The target was an XRE family transcriptional regulator from Lactobacillaceae.

Target sequence: MESDLQKQLSALSMYERAILMFCLRAYFSSGNYTNKLPLGEMLPDVAAIFDVNPSVNVFIKLSELQMGTSADPQTSVNVFDAMTYDKGQRQLVTVLNKQADLKTLLKIVDH

Starting binder sequence: MEVSDVDAFEEEVNKLLKGYPGVKEVDLRYTIRGGKPSVSEIEVEAKSSEDAKRVKQLIEQIAQEFEKSQ

A model of the two together, with the target as the first chain:
């Protein structure tokens, strides 16, 4: 039986998954919670996204992603505190939630 | 300004821009928290600063109308 977190992860687009993996790896490699995403370098099709100037809606499911905290798995929090999407610059800045159990999340996503 | 229907909001902005051919670029910045996008910044580049100011004000009014539709 699929967990609620796994259901949320399976609903993410290919682009949302790539963003999540980048943010998690940046956090565990450098300790950074805030990431300015190099969309043109991350995804082979990101230039196509910039050409169509996507709606902010393409990031909604990622922004809704919730899981337990490291201190209390019963408390549900958003994995991302915020995202700032600049349509003119085609730039995304993400802020990870320090309270989310990101170690467990990486294990699930990286599997 | 939280926007309840981003697609409808941007459609209204695009309709507005057809009346202002001197506008070269509109930069919309969104902040998303828990699946709720808000328009956090509007920048307008136009041939004249008067058109840029007017179009920015009109976009802000459209955003307020989408916020109030709650």
């Amino acid at each position: 039986m699929e967990s609620d977190l796994q259901k949320q992860l399976s609903a993410l687009s290919m682009y949302e998954r790539a963003i999540l993996m980048f943010c998690l790896r940046a956090y565990f490699s450098s300790g950074n919670y805030t990431n300015k995403l190099p969309l043109g370098e991350m995804l082979p099709d990101v230039a196509a996204i910039f050409d169509v100037n996507p709606s902010v809606n393409v990031f909604i499911k990622l922004s809704e992603l919730q899981m337990g905290t490291s201190a209390d798995p019963q408390t549900s929090v958003n994995v991302f505190d915020a995202m700032t999407y600049d349509k003119g610059q085609r730039q995304l800045v993400t802020v990870l939630n320090k309270q989310a159990d990101l170690k467990t999340l990486l294990k699930i996503v990286d599997h | 300004m939280e926007v309840s229907d981003v697609d409808a909001f941007e459609e209204e902005v695009n309709k507005l821009l057809k009346g202002y051919p001197g506008v070269k670029e509109v930069d919309l910045r969104y902040t998303i928290r828990g699946g709720k996008p808000s328009v956090s910044e509007i920048e307008v580049e136009a041939k004249s600063s008067e058109d840029a100011k007017r179009v920015k004000q009109l976009i802000e009014q459209i955003a307020q109308e989408f916020e109030k539709s709650q």

Nothing was tested experimentally; all structures and effects on binding were computed predictions.

## Mutant 1: R33I

The R33I change was predicted to be neutral for binding relative to the starting design, which remained the reference. Arg33, in the binder's first strand, had rested against target Ala82, whereas isoleucine only grazed target Asp81 and Ala82. Binder Tyr30 also lost its contact with target Lys87, suggesting that neither packing interaction contributed much.

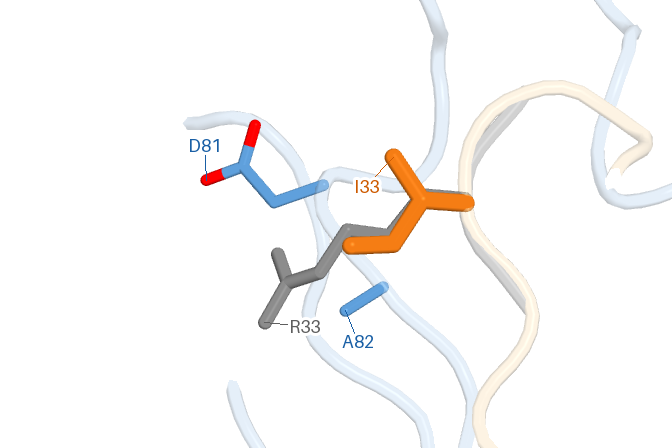
R33I beside target Asp81 and Ala82, with the old side chain in gray, the new one in orange and target residues in blue. Throughout, dashed lines are the polar contacts of just the one model drawn; the text follows the consensus of the predictions, so the two can differ.

## Mutant 2: I32F

Compared with the reference, the binder carrying I32F showed no change in predicted affinity and was not kept. Like isoleucine, phenylalanine at this first-strand position contacted target Val56, Phe59 and Met83 and kept the backbone hydrogen bond with Met83, but it exchanged target Ser63 for Ile60. Binder Tyr30 and Pro37 lost packing contacts, while binder Thr31 gained a hydrogen bond to target Thr84. This hydrophobic patch apparently accommodated the ring without net benefit.

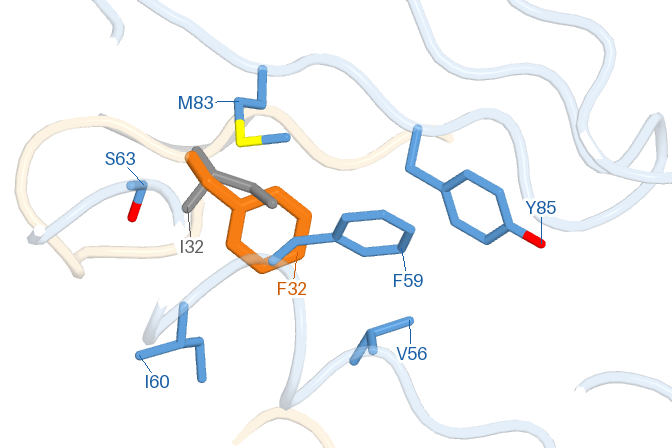
I32F with target Val56, Phe59, Ile60, Ser63, Met83 and Tyr85.

## Mutant 3: R29V

With R29V, the modelled interaction was reinforced, and this mutant became the reference. Arg29, in the binder's first strand, had lain against target Thr84 and formed a salt bridge with target Asp86. Valine simply contacted Asp86, and binder Tyr30 lost its packing against target Lys87. The contacts did not explain the gain; the preference of β-branched valine for strands may have steadied the segment that paired with the target.

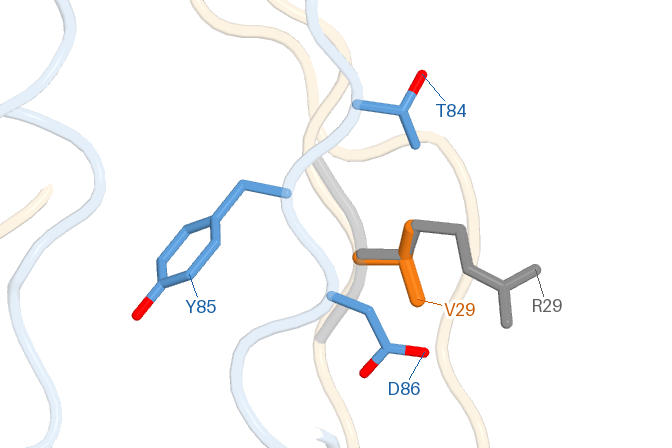
R29V opposite target Thr84, Tyr85 and Asp86.

## Mutant 4: E41K

E41K, when placed in the reference, left predicted binding where it was and was not retained. Neither glutamate nor lysine at this position in the binder's second strand made a persistent target contact, which probably explained why the charge reversal was tolerated.

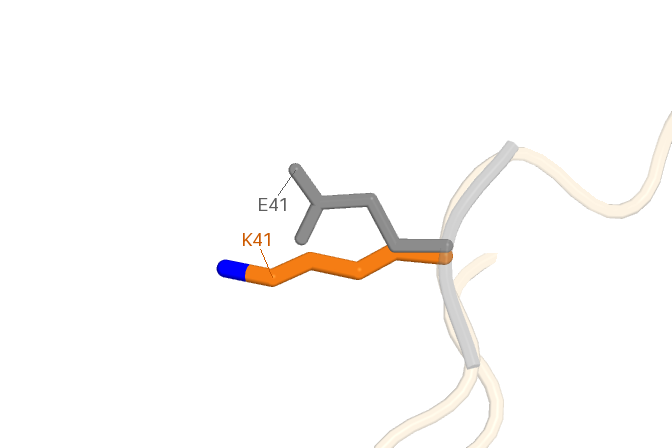
E41K, with no target residue near enough to be drawn.

## Mutant 5: D27I

Predicted engagement of the target waned in the D27I mutant, which was discarded. Asp27, in the binder's first strand, had hydrogen-bonded to the backbone of target Gly88 while lying near the similarly charged target Asp86. Isoleucine removed both features and merely brushed Asp86. The hydrogen bond seemed to be worth more than relief from the charge repulsion.

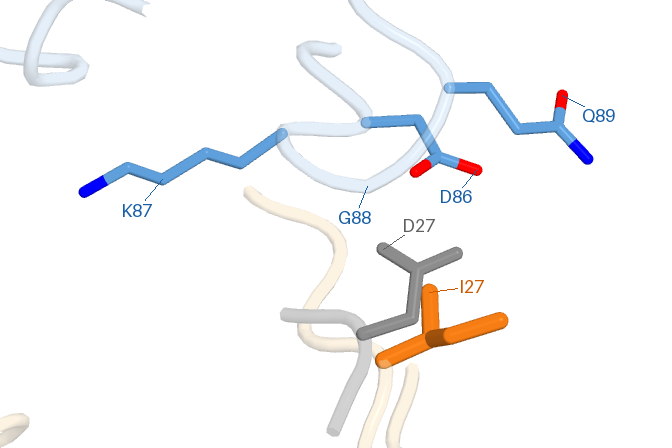
D27I near target Asp86, Lys87, Gly88 and Gln89.

## Mutant 6: V29L

For computed binding to the target, V29L was harmful, and valine stayed. Leucine reached target Thr84 as well as the Asp86 that valine had contacted, so lost packing was not the explanation. Valine's advantage over both leucine and arginine was consistent with β-branching mattering more than reach at this strand position.

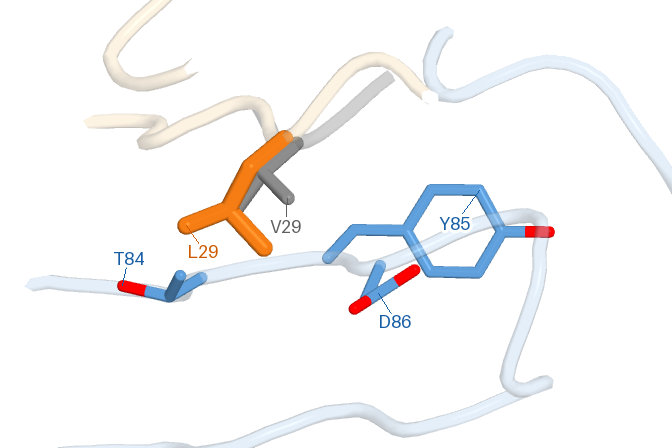
V29L alongside target Thr84, Tyr85 and Asp86.

## Mutant 7: Y30L

The Y30L change was predicted to hurt binding severely and was rejected. Leucine preserved this first-strand residue's contact with target Val56 and its backbone hydrogen bond with target Tyr85. However, binder Glu10 lost its salt bridge to target Lys87, and binder Asp27 left target Asp86 and Gly88. New contacts from binder Val3 to target Ile60 and binder Thr31 to target Thr84 did not compensate. The aromatic side chain may have held the surrounding polar interactions in place.

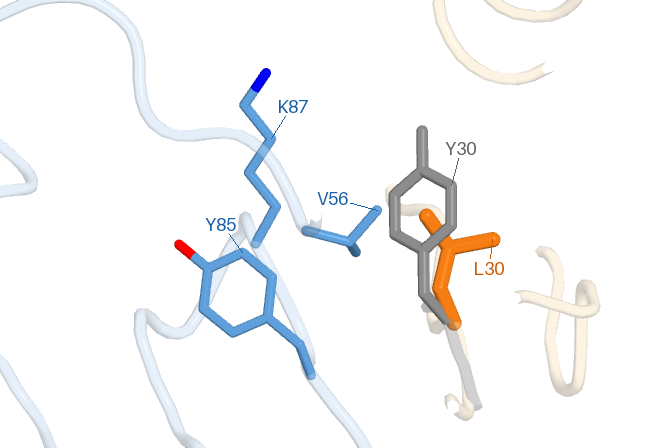
Y30L with target Val56, Tyr85 and Lys87.

## Mutant 8: R33Q

Relative to the reference, the R33Q binder showed unchanged predicted affinity and was not adopted. Glutamine lay against target Ala82 as arginine had. Binder Asp7 gained a hydrogen bond to target Asn57, while binder Ile32 lost contact with target Ser63. Together with R33I, this suggested that the position did not need a positive charge.

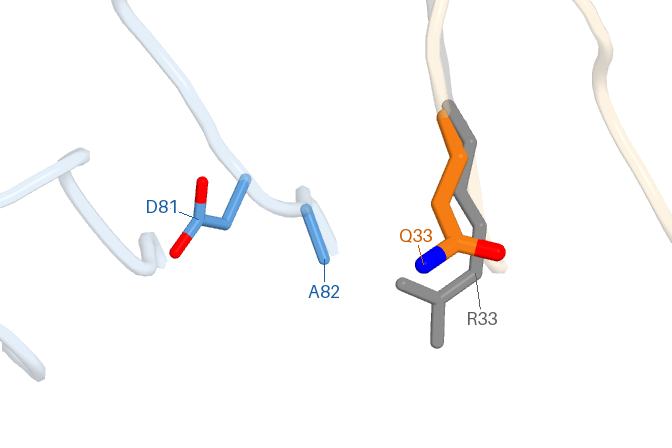
R33Q next to target Asp81 and Ala82.

## Mutant 9: L28E

Owing to L28E, the modelled interaction was undermined, and leucine was kept. The backbone hydrogen bond from this first-strand position to target Lys87 survived, but neighboring binder Asp27 lost its bond to target Gly88 and its proximity to target Asp86. Binder Asp7 and Tyr30 gained contacts with target Asn57 and Lys87, respectively. A charge in place of a hydrophobic side chain may have disturbed how this end of the strand sat.

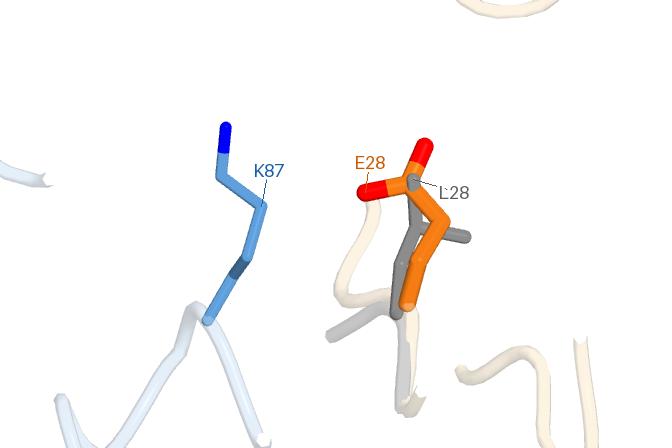
L28E beside target Lys87.

## Mutant 10: G35V

Introduced into the reference, G35V shifted predicted binding unfavorably and was dropped. Gly35, in a binder loop, had made a hydrogen bond through its backbone to target Ser63. Valine instead leaned on target Glu64, and binder Arg33 lost contact with target Ala82. The loop plausibly depended on a conformation or close approach that glycine alone readily allowed.

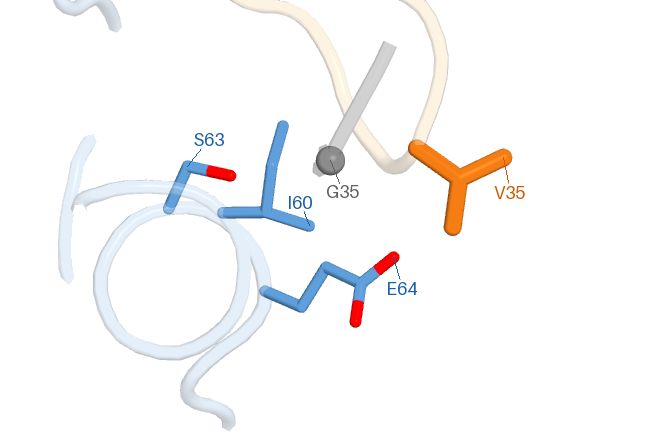
G35V near target Ile60, Ser63 and Glu64.

## Mutant 11: E10I

Engagement of the target by the E10I mutant waned sharply in the prediction, and the reference stood. Glu10, in the binder's first helix, had packed against target Lys87 and formed a salt bridge with it; isoleucine made no lasting contact. Binder Val6, Asp27 and Leu28 also lost their interactions with target Val56, Gly88 and Lys87, respectively, although binder Thr31 gained a hydrogen bond to target Thr84. The salt bridge appeared to anchor this end of the interface.

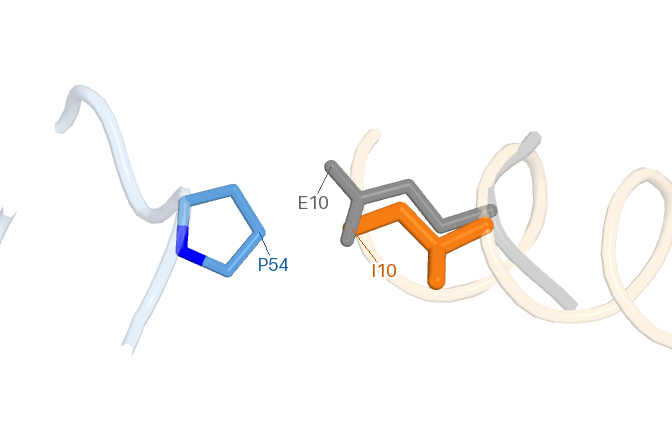
E10I with target Pro54, the old binder superimposed on the new pose.

## Mutant 12: G35F

For predicted binding, G35F was very harmful and was not carried forward. As with valine, the loop traded its hydrogen bond to target Ser63 for contact with target Glu64, and binder Arg33 parted from target Ala82. A nonpolar ring against an acidic residue was apparently a poor substitute.

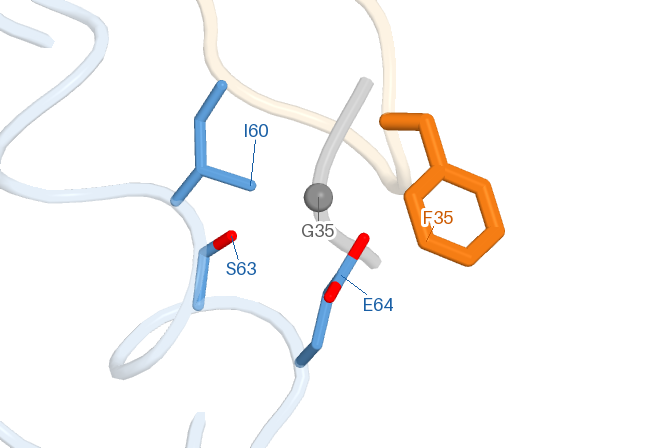
G35F with target Ile60, Ser63 and Glu64.

## Mutant 13: G35Y

The G35Y change hurt modelled binding, so glycine remained. Tyrosine also met target Glu64 at the expense of the bond to target Ser63 and the contact between binder Arg33 and target Ala82. The shared pattern pointed to a need for glycine, although the contacts did not explain why phenylalanine fared worse than tyrosine or valine.

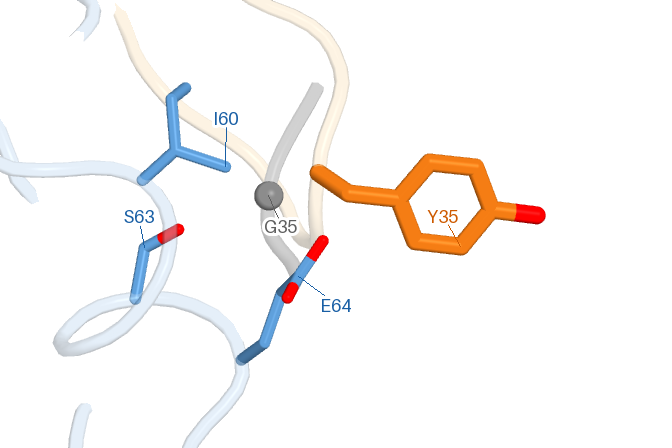
G35Y beside target Ile60, Ser63 and Glu64.

## Mutant 14: D27R

In comparison to the reference, the binder carrying D27R showed a loss of predicted affinity and was set aside. Arginine could in principle have paired with target Asp86, but it found no stable partner, and the hydrogen bond to the backbone of target Gly88 disappeared. As with D27I, losing that bond was the likely cost.

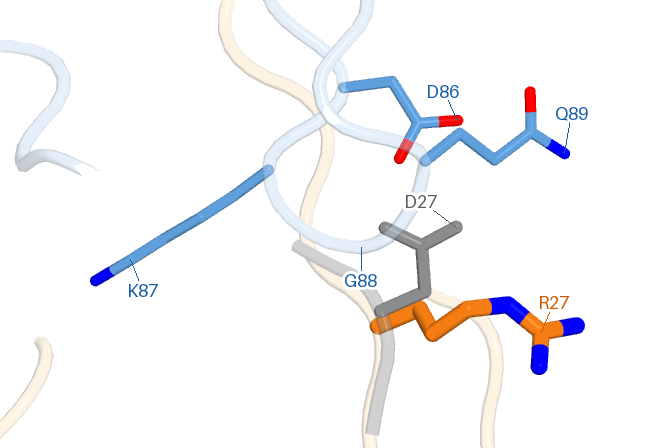
D27R with target Asp86, Lys87, Gly88 and Gln89.

## Mutant 15: L28H

L28H, when placed in the reference, shifted computed binding very unfavorably and was rejected. Leucine had shared a backbone hydrogen bond with target Lys87, but the mutant could not be placed reliably on the target, so its contacts could not be interpreted. Taken with L28E, the result suggested that a hydrophobic side chain here supported the binder's strand.

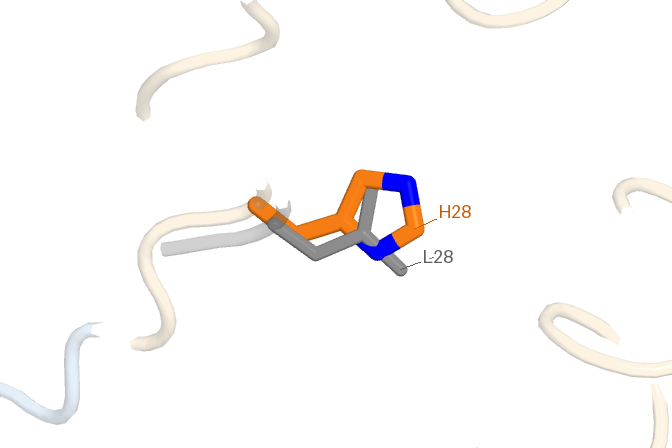
L28H, with no target residue close enough to be shown.

## Mutant 16: G34N

With G34N, the predicted interaction was undisturbed, and the mutation was not kept. Gly34, in the binder loop, had only skimmed target Ser63, Glu64 and Asn78. Asparagine settled against Asn78 and hydrogen-bonded to it, a gain perhaps offset by the cost of removing water from the polar groups.

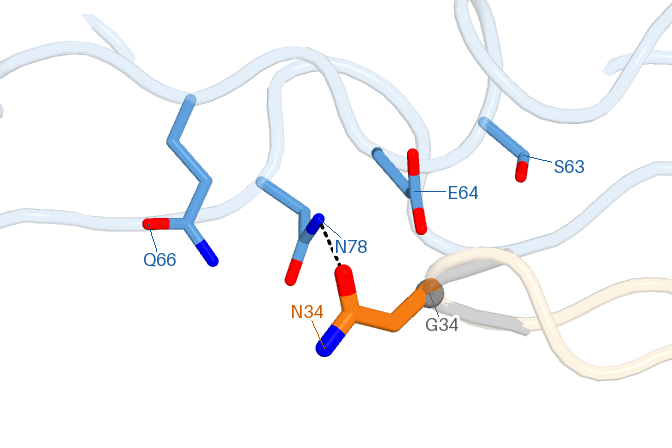
G34N among target Ser63, Glu64, Gln66 and Asn78.

## Mutant 17: V6W

Predicted engagement of the target intensified greatly in the V6W mutant, which became the reference. Tryptophan, in the binder's first helix, contacted target Val56 as valine had. In addition, binder Tyr30 now packed against target Tyr85, and the backbone of binder Gly34 hydrogen-bonded to target Ser63. The larger ring may have filled the space beside Val56 more completely and improved the seating of the whole binder.

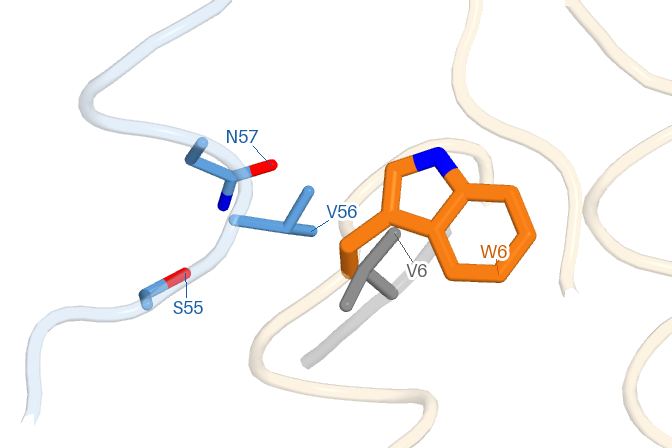
V6W near target Ser55, Val56 and Asn57.

## Mutant 18: G34K

For modelled binding, G34K was inconsequential, and the reference was retained. Lysine kept the hydrogen bond that glycine had made to target Ser63. That bond used the loop's backbone, which probably made the side chain unimportant.

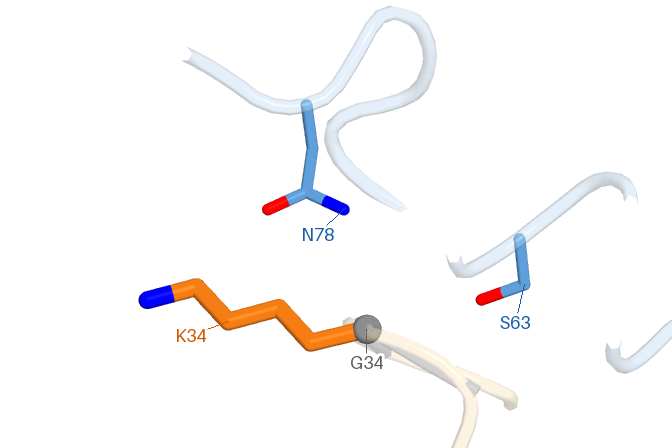
G34K with target Ser63 and Asn78.

## Final design and target preferences

The best design carried V6W/R29V and was predicted to bind far better than the starting design.

Final binder sequence: MEVSDWDAFEEEVNKLLKGYPGVKEVDLVYTIRGGKPSVSEIEVEAKSSEDAKRVKQLIEQIAQEFEKSQ

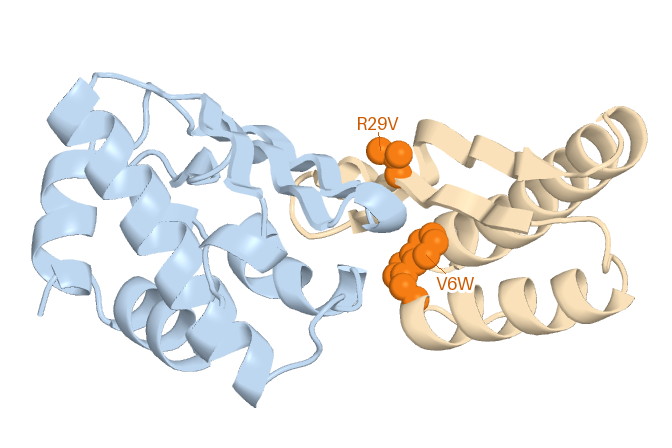
The final complex, with the target in pale blue, the binder in pale orange and the V6W/R29V side chains as orange spheres.

The predictions favored a binder strand whose backbone paired, at Leu28, Tyr30 and Ile32, with target Lys87, Tyr85 and Met83. Along that strand they favored hydrophobic leucine at position 28, β-branched valine at 29 and tyrosine at 30. Either isoleucine or phenylalanine at 32 suited the patch formed by target Val56, Phe59 and Met83. Binder Pro37 lay against target Val56 and Ile60, and tryptophan at binder position 6, also against Val56, gave the largest predicted gain.

The predictions also favored polar anchors at both ends: binder Glu10 for target Lys87 and binder Asp27 for the backbone of target Gly88 at one, and binder Gly35 for target Ser63 at the other. They disfavored replacing these anchors, placing polar residues at binder position 28, or using leucine at 29 or 30. Binder positions 33, 34 and 41 tolerated the substitutions tried, without predicted benefit.